Editing a minibinder against CheY

The starting design is a 73-residue minibinder that lays two helices against the bacterial chemotaxis protein CheY. All structures and binding effects described here come from computation, and none has been measured.

Target sequence: MTNSKTVHLVDDDEAIRHSASFMLRHAGYTVKTYKDGVTFLDEVTPEDSGCVLLDVRMPVMDGLAVQKAMASKGIAMPVVVLTGHGDVSVAVEAMKGGAIDFLEKPYEKSALLTAIENGLAAVKNRDSHDRRQQEAAALIAQLTPREKEVLERLVAGLTNKMIAEELDISHRTVEIHRANLMEKLEADSLSAALRIAFAAGLDEESPTA

Starting binder sequence: SELEKELRAKLAELKEFNRLVREKAQEHARAKRAYRRDPSKRFDFIFAAKKLKFVSEAKGMLIEQIEEVRAKL

The binder's first helix sets F17 and L20 against the target helix that carries E14, A15, H18, S19 and F22. Its second helix adds F54, V55, A58 and M61 alongside, and reaches the target's loop residues H85 and P106. Every edit is made in the binder, on the best design so far, called the parent sequence.

Q: Does E to D at position 13 gain or lose affinity compared with the parent sequence?

A: It gains predicted affinity and is kept. In the first helix, glutamate rests against target F22, whereas aspartate hydrogen-bonds to target H18. The shorter side chain probably places its carboxylate better for the histidine.

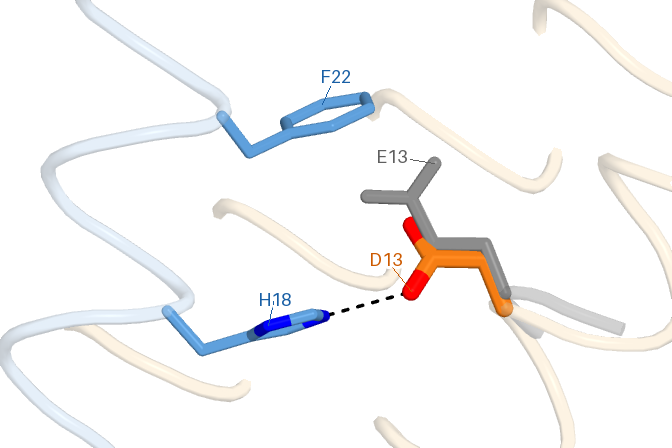
E to D at position 13, with the old side chain gray, the new one orange, and target H18 and F22 blue. The close-ups each come from a single predicted structure, whose polar contacts are dashed; the discussion ignores those that don't recur across predictions.

Q: Would F to L at position 43 loosen the binder's grip?

A: No, the modelled grip stays about the same, and the parent sequence stands. Either side chain reaches target H85 from the second helix, so the aromatic ring seems dispensable.

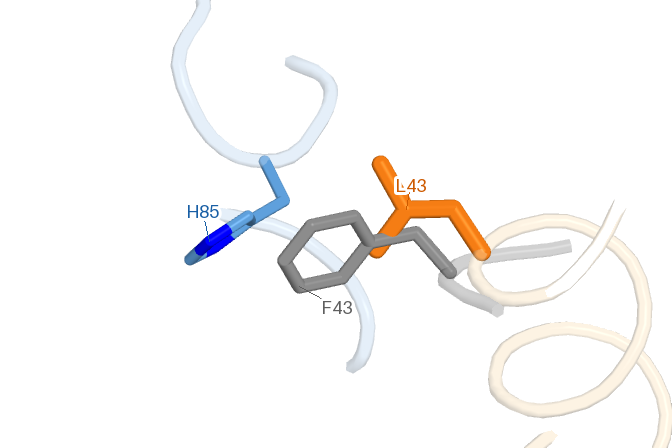
F to L at position 43, beside target H85.

Q: Does V to A at position 55 compromise binding?

A: Yes, predicted binding suffers severely. Valine in the second helix sits against target A15, and with alanine no reliable bound arrangement emerges. Removing its methyl groups may leave a gap in a snug hydrophobic contact.

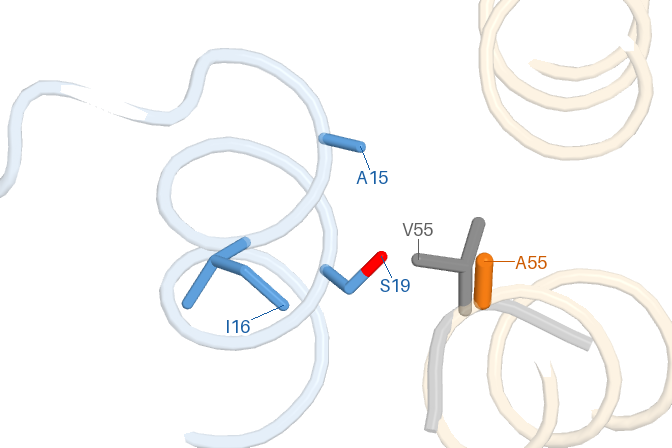
V to A at position 55, overlaid on the parent's pose, with target A15, I16 and S19.

Q: Is affinity gained or lost with E to H at position 27?

A: The design loses predicted affinity. This first-helix glutamate lies near the similarly charged target D13, while histidine finds no stable partner. Easing repulsion would normally help, so the contacts do not explain the loss.

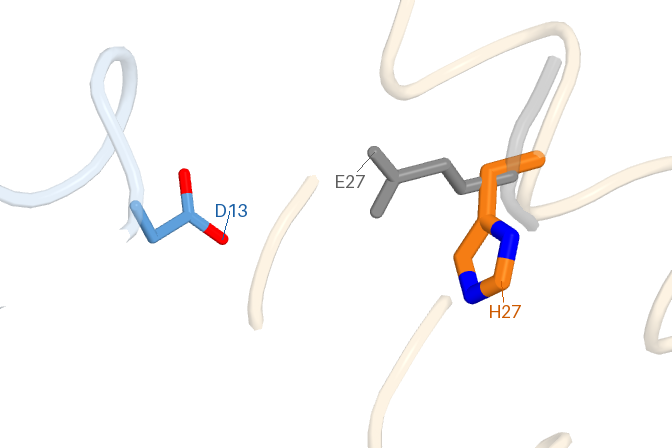
E to H at position 27, near target D13.

Q: Would a design with L to M at position 20 and K to V at position 50 lose grip?

A: Yes, its grip is expected to loosen. Methionine keeps leucine's contacts with target E14, A15 and H18, and valine meets target P106 as lysine does. The partners give no clear cause, and neither edit can be singled out.

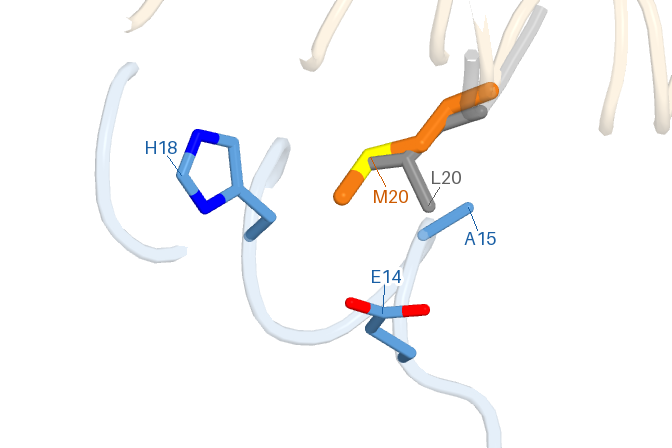
L to M at position 20, with target E14, A15 and H18.

Q: Does F to Q at position 43 compromise binding?

A: No, it is a predicted improvement, and it joins the parent sequence. Glutamine lies against target H85, as phenylalanine does. Since leucine makes little difference here, the benefit may come from offering a polar amide to that loop histidine.

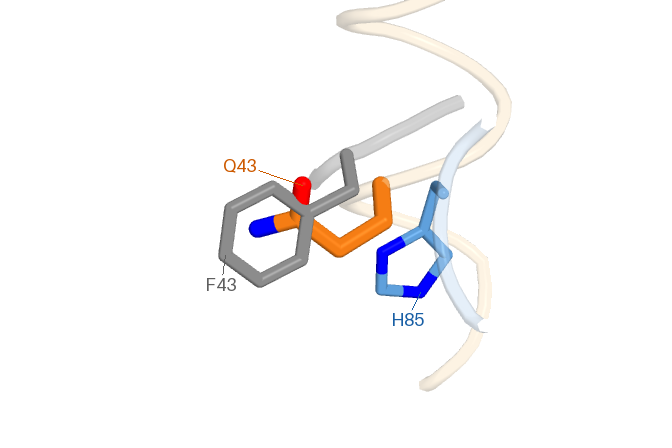
F to Q at position 43, beside target H85.

Q: Does L to I at position 20 raise or lower affinity?

A: It lowers computed affinity sharply. Isoleucine retains target A15 and H18 but gives up leucine's contact with E14. The two are equal in size, so branching next to the backbone probably fits this site less well.

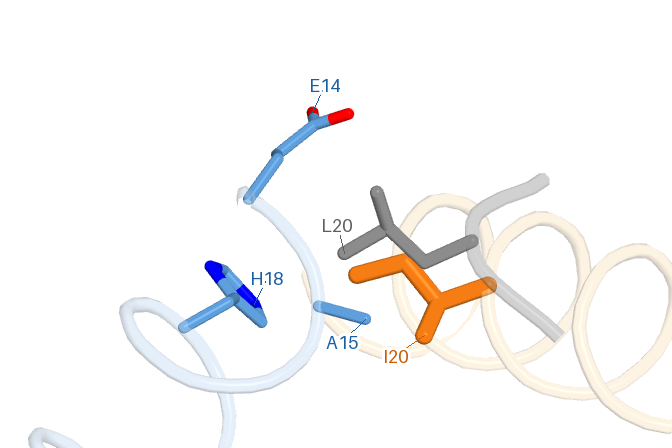
L to I at position 20, with target E14, A15 and H18.

Q: Would K to T at position 50 weaken the binder's hold?

A: Yes, the predicted hold weakens. Threonine still touches target P106, and binder K53 even gains a salt bridge to target E108. Like the valine tried earlier, threonine is short and branched, and may support the second helix less well than lysine.

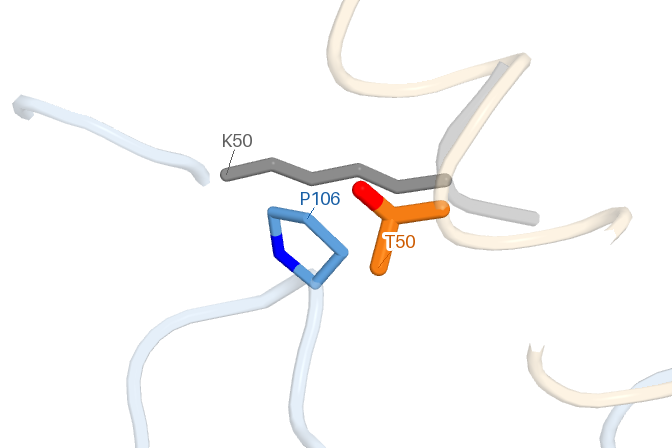
K to T at position 50, beside target P106.

Q: Is binding compromised by Q to E at position 65?

A: Yes, modelled binding is weaker. Late in the second helix, both residues lean on target F22 and hydrogen-bond to H26, and binder E57 gains a salt bridge to target K109. These contacts leave the decline unexplained, though a charge beside the phenylalanine ring could be costly.

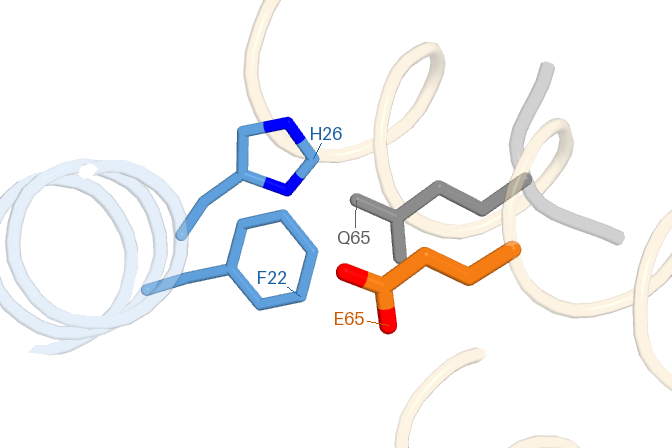
Q to E at position 65, with target F22 and H26.

Q: Does a design with F to L at position 54 and M to H at position 61 gain or lose affinity?

A: It loses a great deal of predicted affinity and cannot be placed on the target with confidence. In the parent sequence, F54 covers target I16, S19, A20 and M23, while M61 meets target F22, M23 and H26. A smaller side chain, a more polar one, or both may disrupt this largely hydrophobic center.

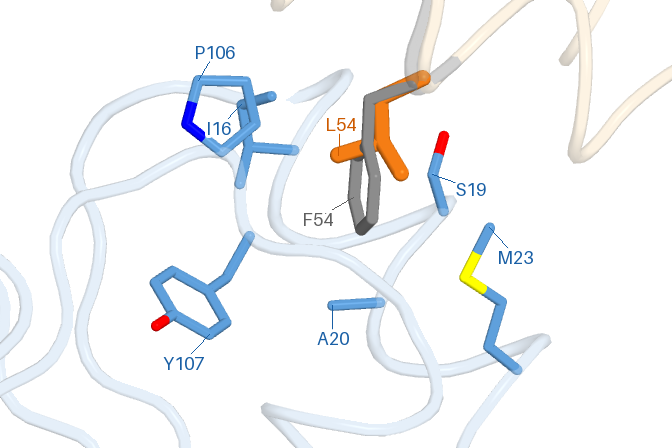
F to L at position 54, overlaid on the parent's pose, with target I16, S19, A20, M23, P106 and Y107.

Q: With R to N at position 19, would the binder lose grip?

A: Yes, its computed grip loosens greatly. Arginine forms a salt bridge from the first helix to target E14, while asparagine makes no lasting contact. The acid probably needs a long, positively charged partner.

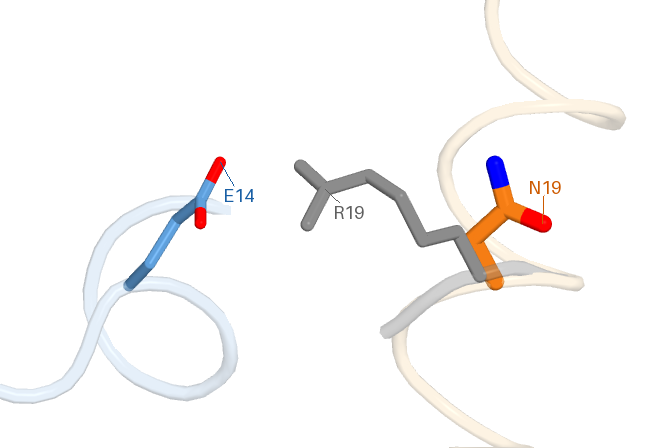
R to N at position 19, near target E14.

Q: Do F to W at position 17 and E to Y at position 23 together compromise binding?

A: Yes, predicted binding is far poorer, with no dependable bound structure. Before these first-helix edits, F17 nestles against target H18, S19 and F22, and E23 sits near the like charge of target E14. The larger rings may crowd the interface, but their effects cannot be separated.

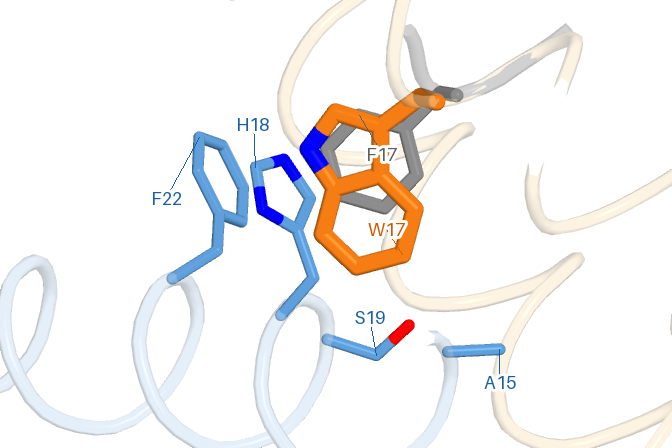
F to W at position 17, overlaid on the parent's pose, with target A15, H18, S19 and F22.

Q: Is affinity gained or lost with E to V at position 16 and F to D at position 47?

A: The design gains substantially in predicted affinity, and both edits are carried forward. Position 16 trades a like-charge approach to target E14 for contact with H18. At position 47, phenylalanine lies against target K105 and P106, whereas aspartate keeps P106 and hydrogen-bonds to H85. Elsewhere, binder E57 gains a salt bridge to target K109, and binder K51 loses one to target D13. Reduced repulsion and the new polar pairings may all contribute, so neither edit alone gets the credit.

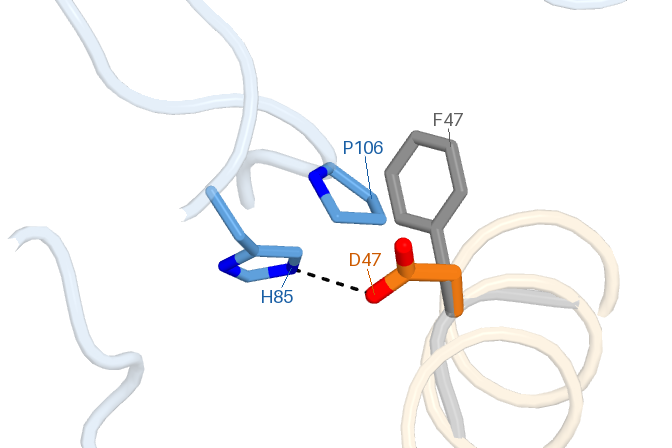
F to D at position 47, with the old binder overlaid on the new pose, beside target H85 and P106.

Q: Would D to T at position 13 with E to Y at position 57 loosen the grip?

A: Yes, the modelled grip is much looser. Threonine only grazes target H18, where aspartate forms a hydrogen bond. Tyrosine stays against target M23 and K109 but cannot make glutamate's salt bridge to the lysine. Binder D47 also loses its bond to target H85, and any of these polar losses could matter.

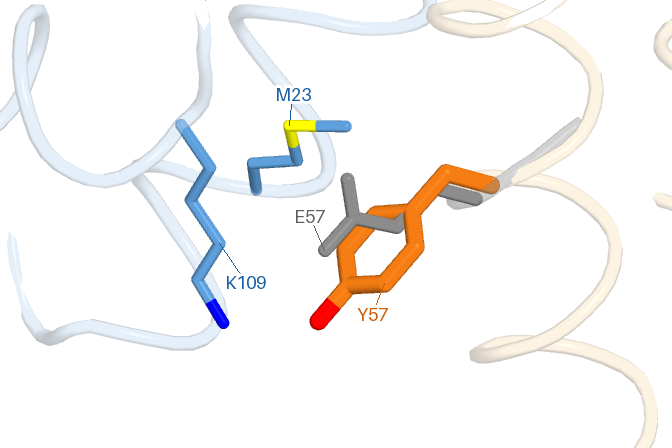
E to Y at position 57, with target M23 and K109.

Q: Does V to Q at position 16 compromise binding?

A: No, predicted binding roughly matches that of the parent sequence, which keeps valine. Both residues touch target H18, suggesting that this position accepts quite different uncharged side chains.

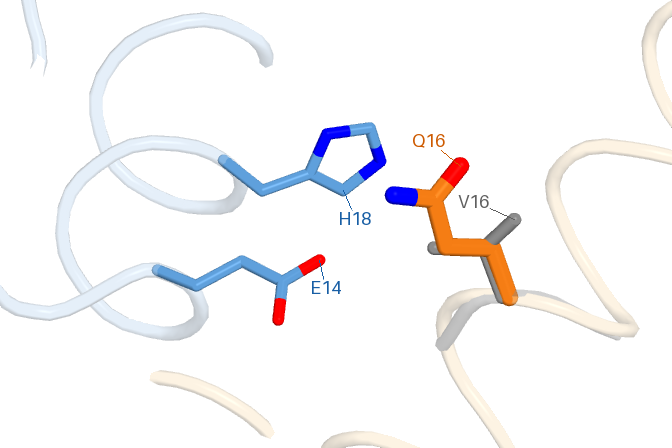
V to Q at position 16, with target E14 and H18.

Q: Does A to F at position 58 gain or lose affinity?

A: It loses heavily in computed affinity. Alanine fits against target S19 and M23. Phenylalanine also reaches F22, but binder D47 and K51 let go of target P106, and D47 loses its bond to target H85. The ring probably wedges the second helix out of place.

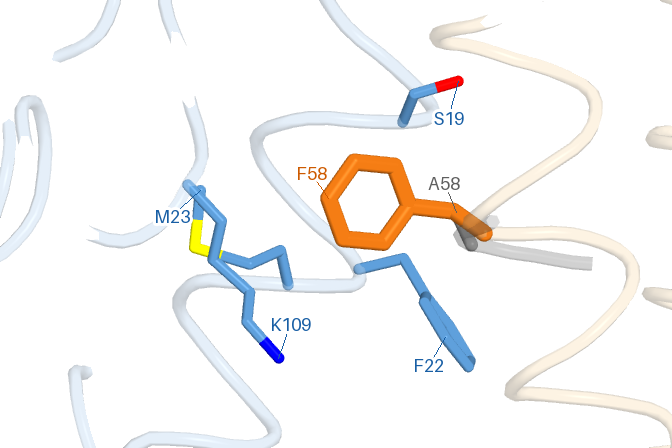
A to F at position 58, with target S19, F22, M23 and K109.

Q: Would a design with E to D at position 57 and A to Q at position 58 lose grip?

A: Yes, its predicted grip is far weaker, and its placement becomes uncertain. In the parent sequence, E57 pairs with target K109, and A58 lies against target S19 and M23. Aspartate may fall short of the lysine, and glutamine may be too bulky, as phenylalanine seems to be, but this design isolates neither effect.

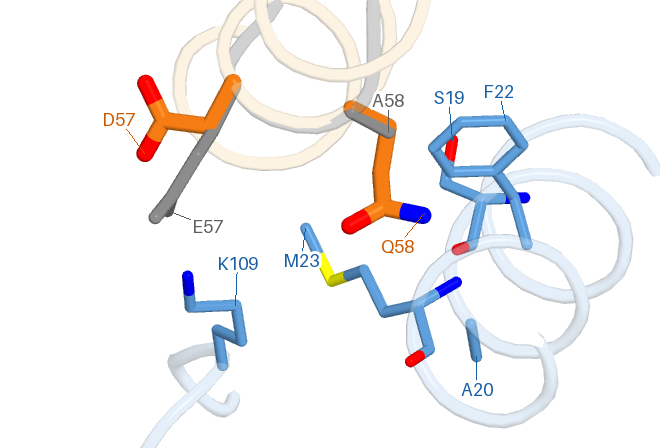
E to D at position 57 and A to Q at position 58, overlaid on the parent's pose, with target S19, A20, F22, M23 and K109.

The best design overall carries E to D at position 13, E to V at position 16, F to Q at position 43 and F to D at position 47. It is predicted to bind far better than the starting design, with a confidently modelled interface.

Final binder sequence: SELEKELRAKLADLKVFNRLVREKAQEHARAKRAYRRDPSKRQDFIDAAKKLKFVSEAKGMLIEQIEEVRAKL

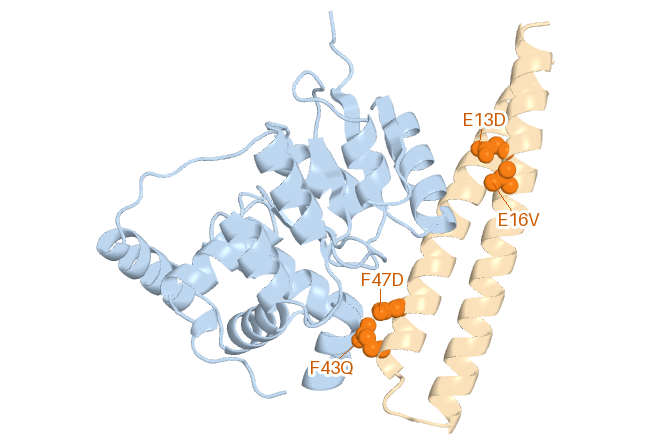
The final complex, with the target pale blue, the binder pale orange, and side chains that differ from the start as orange spheres.

The predictions favor a closely fitted hydrophobic center over the target helix running from E14 to H26. On the binder, that means phenylalanine at 17 and 54, leucine at 20, valine at 55, methionine at 61 and a small alanine at 58. The evidence is most direct for 20, 55 and 58, since the others change only in paired edits.

Around that center, they favor matched polar partners: binder D13 for target H18, binder Q43 and D47 for target H85, binder R19 for target E14, and binder E57 for target K109. Binder position 16 takes uncharged valine or glutamine, while lysine at 50, glutamine at 65 and glutamate at 27 fare better than the replacements tried.

The changes to avoid, by these predictions, are added bulk at 58, a smaller side chain at 55, branching next to the backbone at 20 or 50, and loss of the long positive side chain at 19.